# Variants of a nanobody designed against ribosomal RNA small subunit methyltransferase G

The target was ribosomal RNA small subunit methyltransferase G from Anaeromyxobacter.

Target sequence: MEPAFHAALSRGLAALALPVAPEALPRLERFADRLLAWNRKVNLTTITDPAEVAEKHLVDSLLLLPLLDEVRTLLDLGSGAGLPGVPLACARPALEVTCCDSVAKKVAFVKAVAAELDLPVRAFAVRAEGDPEGEKLPRADAVVSRALSDPERWVPLGVRYLAPGGTLFAMLGREADEARLAAIGAASGLALVDVSRFELPLSRSARAIARWRAR

Starting nanobody, numbered sequentially: AVQLQASGGGFVQPGGSLRLSCAASGFTESIVVMGWFRQAPGKEREFVSAIYLVLGFTYYADSVKGRFTISRDNSKNTVYLQMNSLRAEDTATYYCAAAVEPGSKPYRREVYAYWGQGTQVTVSS

The two are predicted to dock like this:
Amino acid sequence: MEPAFHAALSRGLAALALPVAPEALPRLERFADRLLAWNRKVNLTTITDPAEVAEKHLVDSLLLLPLLDEVRTLLDLGSGAGLPGVPLACARPALEVTCCDSVAKKVAFVKAVAAELDLPVRAFAVRAEGDPEGEKLPRADAVVSRALSDPERWVPLGVRYLAPGGTLFAMLGREADEARLAAIGAASGLALVDVSRFELPLSRSARAIARWRAR
Amino acid sequence: AVQLQASGGGFVQPGGSLRLSCAASGFTESIVVMGWFRQAPGKEREFVSAIYLVLGFTYYADSVKGRFTISRDNSKNTVYLQMNSLRAEDTATYYCAAAVEPGSKPYRREVYAYWGQGTQVTVSS
């Protein structure tokens, strides 16, 4: 990867104080390298600038890492090229990640990179429609999606995949009305735990993370 | 000299409210997490609440969820603990703590290298 990738990744991790051990950096770099290599044939991402890949794919995926301390299993619905699931597994190799996407060639990429990096990542070419048993998808301690950013759609879907005591995450833009998010969760039997708001350090892109748990 | 100055304690009736402040000064490293712990006489120091200063993620002990709110003012390097619906069992010395290294368990005392002198909260009828 280009020097600009390393500089952006290092600065992004430091500015957000993300708990990424040095041992994870080679895995994250290899993931990004494979993503760009496959992207020439498979159209996995429109973001190809090395510095943008570091921040908008890797740092952005790793935002959840401080919240996953007690999490053993994570389900990434609509994962695309494995975002955020594969970077999270790179940072925490003990985290068991399942990625799911309806596009078979994106799932093929996730399988290939997970095998290359010897990560506990499984990937399935299936559309998640709220039926984990029929879809043969697990219920997990953490359920995430970067692709499904509308909480009115995301929360009723994601709740069906939660293990007992699990946490549902929403990765949001700047609109984060806590009362609305609490009401959305309540309609699905979930209590809003927290909403945090910040900017990505290089692009200044607005981000919010909301999380819910069963009552 | 690194300092954590906790203030805002006092006497309050059950059901009342108090707001604690902790101002950090003298740090040469960026503070990652600030937290509140409390200790009643004869008991071990226990976790109350914590906040990641940059990302804003918050953590609460089960005994205080829904009653206490942690917040931050990064421009003043200060965190606040709004304590509502106070109970007799909340009576304790409240200690502010800070960590400068990224960590994953802000509810654990061992994460925090820096501690303030504490402020007394007494809830009594």

All structures and the effects of all sequence changes were computed rather than measured.

## CDR2 and the target's hydrophobic surface

The L55T variant was predicted to bind far worse than the starting design and was dropped. In the binder's CDR2, Leu55 had rested against target Leu16 and Phe198, whereas the variant could not be placed reliably on the target. Threonine, being shorter and polar, probably covered these hydrophobic side chains poorly.

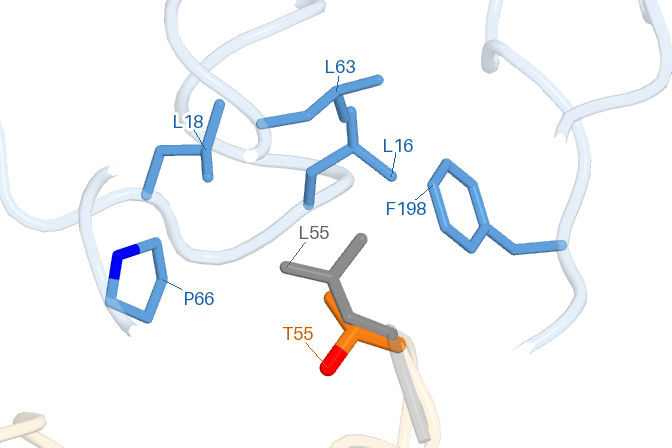
L55T laid onto the earlier design's pose near target Leu16 and Phe198, with the old side chain gray, the new one orange and target residues blue. In every panel, a dashed line is a polar contact in that particular model; the discussion ignores those that don't recur across predictions.

As for L55F, predicted binding suffered greatly, and leucine was retained. No dependable complex emerged, although phenylalanine is also hydrophobic. The site at target Leu16 and Phe198 therefore seemed to need leucine's size and branching as well as its nonpolar character.

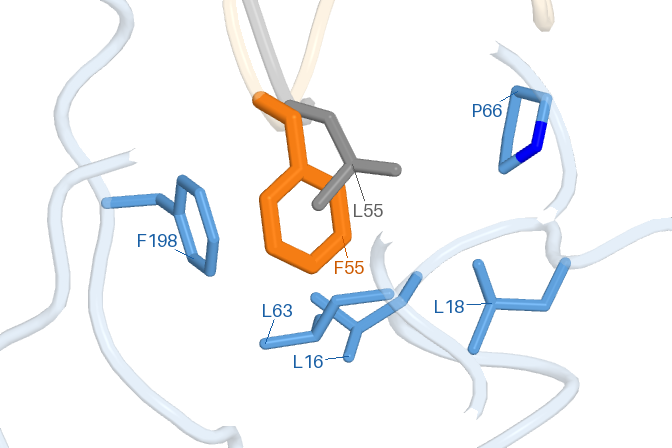
L55F laid onto the earlier pose among target Leu16, Leu18, Leu63, Pro66 and Phe198.

Introducing F57Y in CDR2 raised predicted binding, and this variant became the best design so far. Tyr57 preserved the packing of Phe57 against target Pro66, Leu67, Ser196 and Ile209. It also touched target Leu63 and hydrogen-bonded to its backbone, so the added hydroxyl appeared to supply a polar anchor at no cost to the ring's fit.

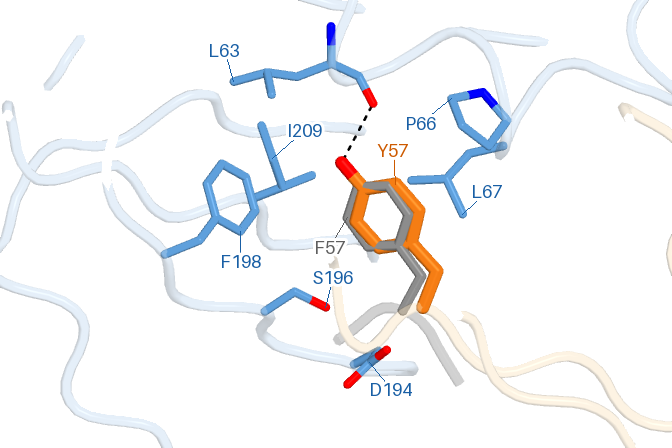
F57Y with target Leu63, Pro66, Leu67, Ser196 and Ile209.

## CDR3 and CDR2 along the target's loops and strands

When L55F and S104N were engineered into the Tyr57 design together, the result was a far looser predicted partner, and neither was kept. Binder Leu55 had contacted target Leu16 and Phe198, while Ser104 in CDR3 had only grazed target Asp69. The variant's position on the target was uncertain. L55F had been damaging alone and could account for the loss, leaving the effect of asparagine unknown.

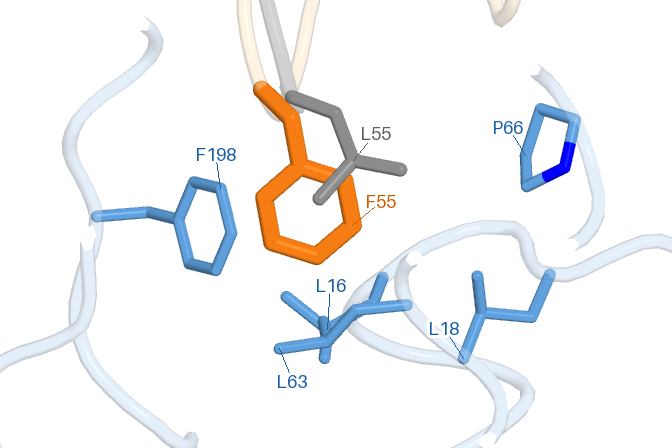
L55F from the double variant, overlaid on the earlier pose near target Leu16, Pro66 and Phe198.

With G103T in place, the target was predicted to be engaged better than by the best design so far, and the replacement was carried forward. In CDR3, Gly103 had brushed target Pro19, and Thr103 made only light contact with Pro19 and Pro66. Next to it, however, binder Ser104 now packed against target Asp69, and binder Lys105 formed a salt bridge with the same aspartate. Exchanging a flexible glycine for a branched residue may have held the loop in a shape that suited these neighbors.

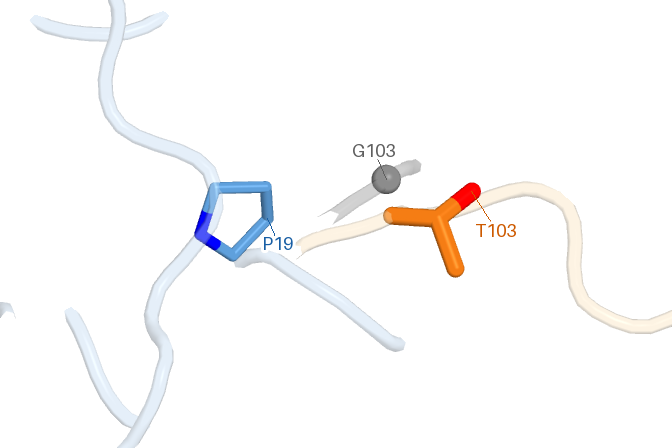
G103T beside target Pro19.

V54D and T58Y together made predicted binding far weaker and were discarded. In CDR2, Val54 had lain against target Leu16, while Thr58 had made backbone hydrogen bonds to target Asp194 and Arg211 and a further hydrogen bond to Asp194. No trustworthy arrangement was found for the variant. Either a charge beside leucine or a bulky ring in place of threonine could have been responsible.

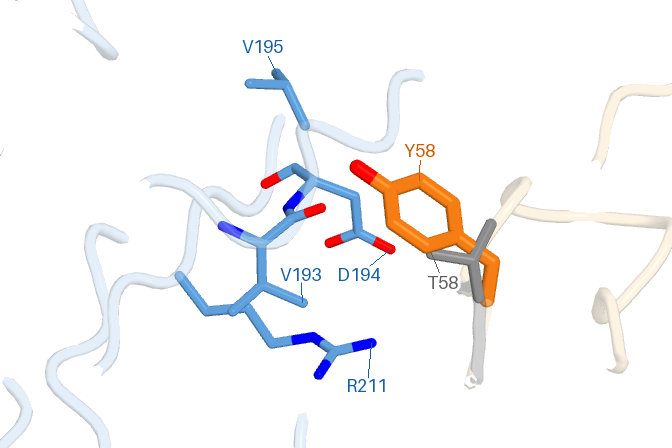
T58Y overlaid on the earlier pose near target Val193, Asp194, Val195 and Arg211.

The P102I variant was computed to bind far worse and was dropped. Pro102 in CDR3 had sat against target Ala17 and Pro19, and with isoleucine the binding mode became uncertain. Because both residues are nonpolar, the loss may have reflected proline's compact shape or its restraint on the backbone.

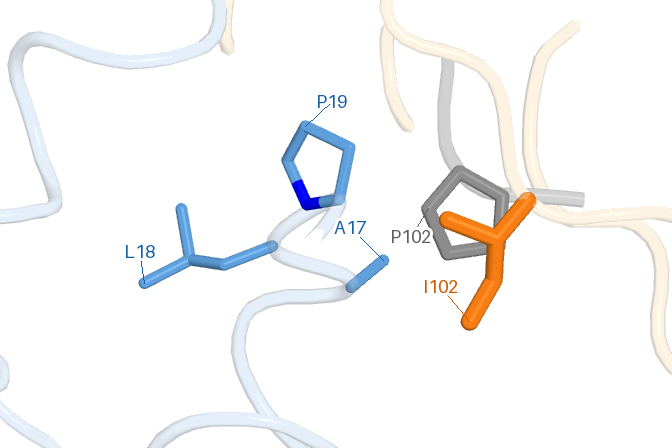
P102I with target Ala17, Leu18 and Pro19.

In the case of S104R, predicted binding suffered, and serine stayed. Binder Ser104 had hydrogen-bonded to the backbone of target Leu65 and touched Pro66 and Asp69. Arginine reached target Pro19, Leu65, Asp69 and Arg92 and formed a salt bridge with Asp69. However, it gave up the hydrogen bond and brought its positive charge close to that of Arg92, costs that plausibly outweighed the new contacts.

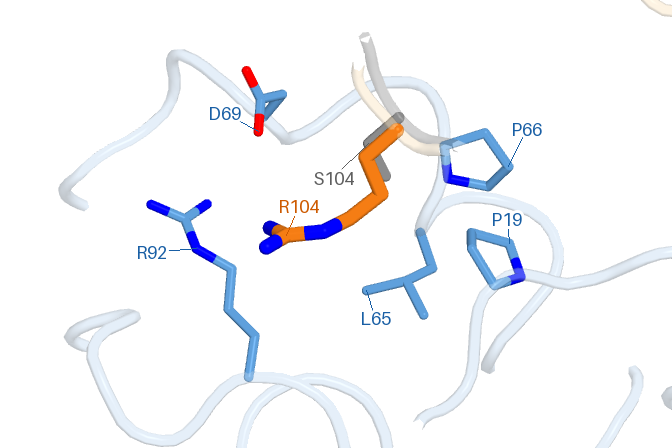
S104R among target Pro19, Leu65, Pro66, Asp69 and Arg92.

## CDR1 and the neighboring contact loops

Introducing M34V in CDR1 left predicted binding about the same, and the replacement was not adopted. Neither methionine nor valine made a persistent contact with the target, consistent with a position outside the interface.

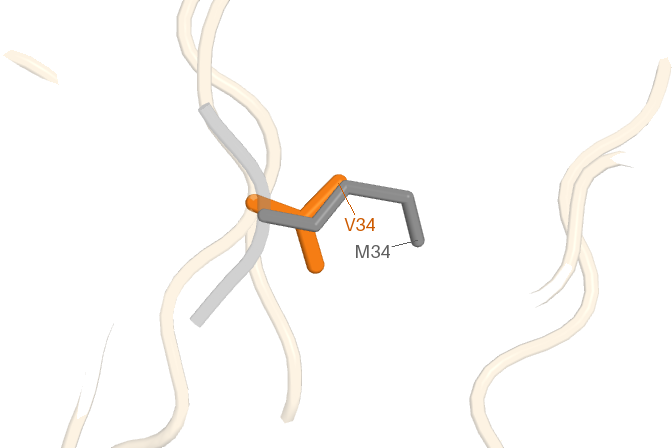
M34V, with no target residue close enough to be drawn.

Once Y57R was built in, the binder was expected to be a far looser partner, so tyrosine was retained. Its ring had lain against target Pro66, Leu67, Ser196 and Ile209, with a hydrogen bond to the Leu63 backbone. The variant gave no reliable complex. A flexible, charged side chain was probably a poor substitute on this largely nonpolar surface.

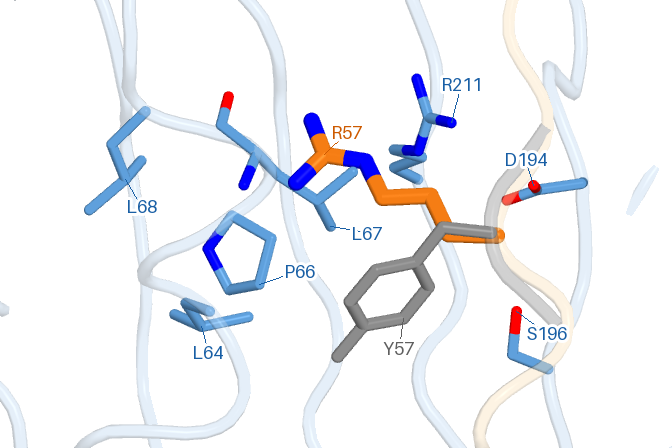
Y57R overlaid on the earlier pose near target Pro66, Leu67, Asp194, Ser196 and Arg211.

With V54Y in place, modelled engagement was far worse than with the best design so far, which therefore kept valine. Binder Val54 had packed against target Leu16, but Tyr54 merely skimmed target Phe198. The backbone hydrogen bond from binder Gly56 to target Ser196 also disappeared, suggesting that the large ring did not fit valine's place and disturbed the adjoining loop.

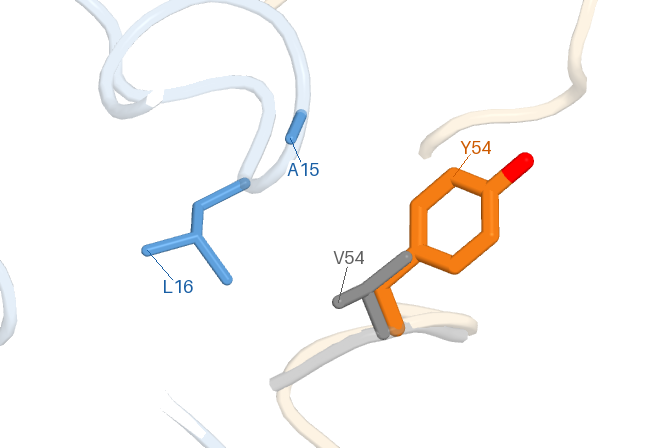
V54Y beside target Ala15 and Leu16.

P102Y combined with S104G made computed binding far weaker, and both were rejected. Binder Pro102 had contacted target Ala17 and Pro19, and binder Ser104 had bonded to the target's Leu65 backbone while touching Pro66 and Asp69. The variant could not be positioned with confidence. Removing a proline and adding a glycine may have loosened CDR3, although their separate effects were unresolved.

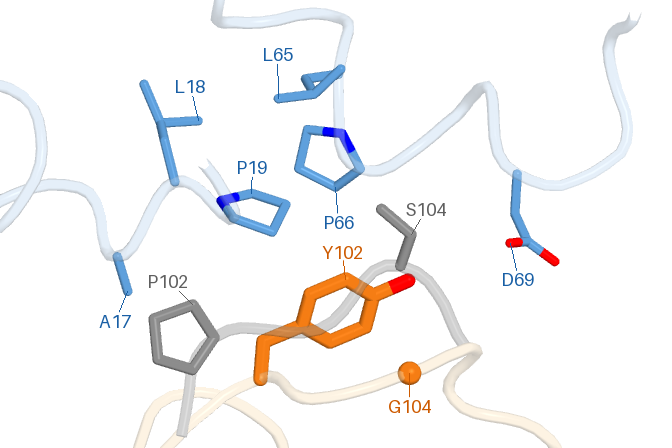
P102Y and S104G overlaid on the earlier pose near target Ala17, Pro19, Leu65, Pro66 and Asp69.

The L55R variant was predicted to bind far worse and was set aside. Binder Leu55 had packed against target Leu16 and Phe198 and made a backbone hydrogen bond to Ser196. Like threonine and phenylalanine, arginine yielded no credible complex, supporting the inference that this site preferred a medium-sized aliphatic side chain.

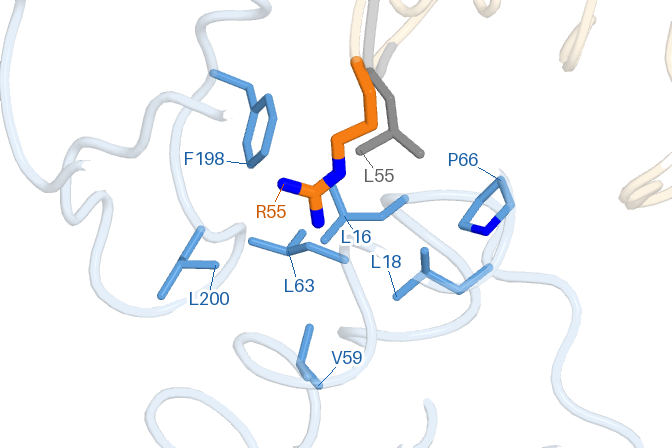
L55R overlaid on the earlier pose among target Leu16, Leu18, Leu63, Phe198 and Leu200.

For G56S together with P102I, predicted binding suffered, and neither was carried forward. In CDR2, Ser56 only grazed target Ser196, to which Gly56 had made a backbone hydrogen bond. Binder Ile102 kept proline's contacts with target Ala17 and Pro19. Elsewhere, binder Tyr57 gained packing against target Leu63, and binder Ser104 gained contact with target Pro19 and a hydrogen bond to Asp69, but binder Val32 lost contact with target Ala17. The contacts did not explain why this pair fared less badly than P102I alone.

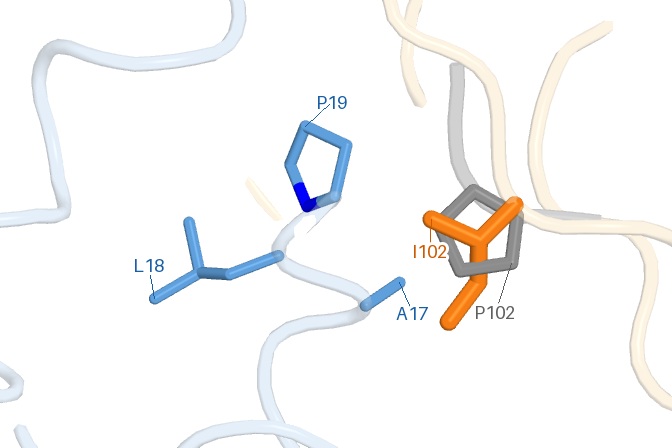
P102I from the double variant, with target Ala17, Leu18 and Pro19.

## The acidic loop and the adjoining helix

Introducing P106V and Y107R in CDR3 raised predicted binding, and both joined F57Y and G103T in the best design so far. Binder residue 106 made no lasting target contact before or after. Binder Tyr107 had hydrogen-bonded to target Asp69, whereas Arg107 formed a salt bridge with target Glu70.

In CDR2, Tyr52 gained packing against target Ala17 and a hydrogen bond to its backbone, and Tyr57 gained packing against target Leu63. Binder Ser104 ceased to pack against target Asp69. Matching a positive charge to the acidic loop was a plausible source of the improvement, but neither replacement was examined alone.

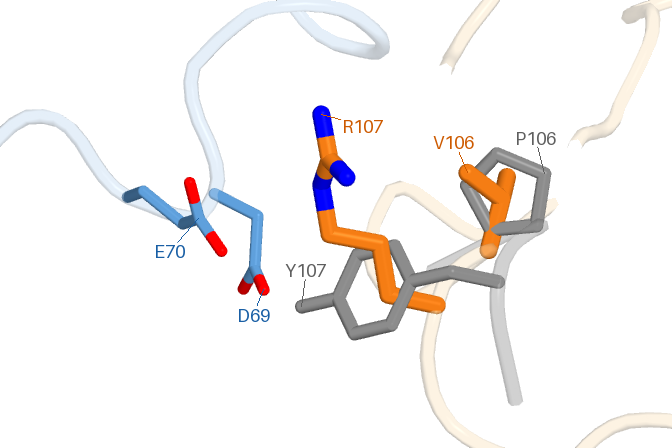
Y107R and P106V with target Asp69 and Glu70.

When Y57I was engineered into this design, it became a far looser predicted partner, and the replacement was dropped. Binder Ile57 still touched target Pro66 and Leu67 and reached Phe198, but lacked tyrosine's hydrogen bond and its packing against Leu63, Ser196 and Ile209. Binder Thr58 also lost its hydrogen bonds to target Asp194, and binder Val32 parted from target Ala17. New packing of binder Leu55 against target Pro66 and a salt bridge from binder Arg107 to target Asp69 did not compensate. Tyrosine thus appeared to help seat the surrounding loop.

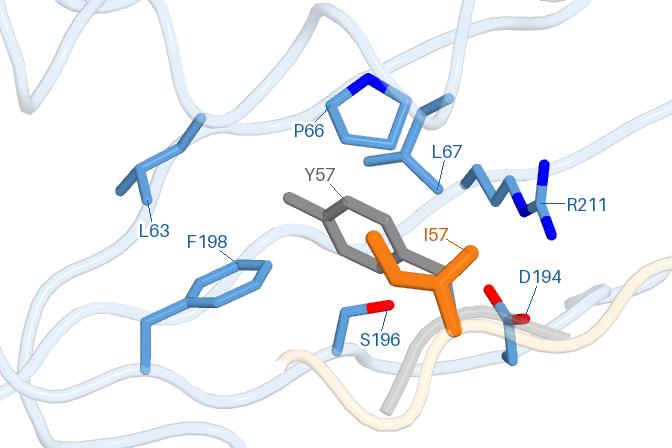
Y57I with target Leu63, Pro66, Leu67, Asp194, Ser196 and Phe198.

Y57V paired with R107N made predicted binding far weaker, and neither was kept. The pair removed both the binder tyrosine anchored to the target's Leu63 backbone and the binder arginine paired with target Glu70, and no well-defined complex remained. Earlier results at position 57 made valine a likely cause, though the lost charge may have contributed.

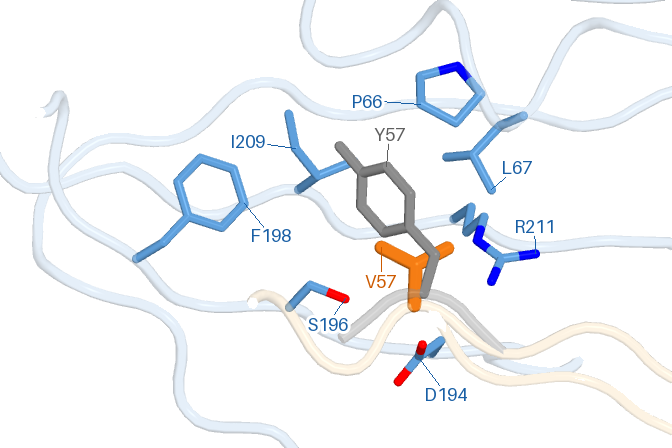
Y57V overlaid on the earlier pose near target Pro66, Leu67, Ser196, Phe198 and Ile209.

## The interface as a whole

The best design overall carried F57Y, G103T, P106V and Y107R. It was predicted to bind far better than the starting nanobody, with a confidently modelled interface.

Final sequence: AVQLQASGGGFVQPGGSLRLSCAASGFTESIVVMGWFRQAPGKEREFVSAIYLVLGYTYYADSVKGRFTISRDNSKNTVYLQMNSLRAEDTATYYCAAAVEPTSKVRRREVYAYWGQGTQVTVSS

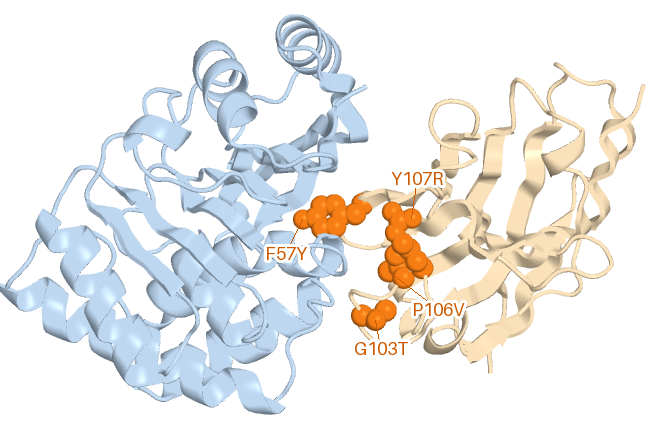
The whole final complex, with the target pale blue, the binder pale orange and the side chains that differ from the start as orange spheres.

The predictions favored a binder whose CDR2 closely fitted the target's hydrophobic surface. This meant a small nonpolar Val54 against target Leu16, an aliphatic Leu55 against target Leu16 and Phe198, and an aromatic Tyr57 that covered target Pro66 and Leu67 while bonding to the Leu63 backbone. Binder Thr58 added hydrogen bonds to target Asp194 and Arg211, and binder Tyr52 and Tyr59 bonded to the target backbone at Ala17 and Pro66, respectively.

In CDR3, the predictions favored proline at 102 against target Ala17 and Pro19, threonine over glycine at 103, and serine over arginine at 104. They also favored a design in which the positive charges of binder Lys105 and Arg107, the latter introduced with Val106, met target Asp69 and Glu70.

They disfavored polar, charged or aromatic replacements at binder position 55, a bulky ring at 54, loss of the ring at 57, removal of the proline at 102, and a positive charge close to target Arg92.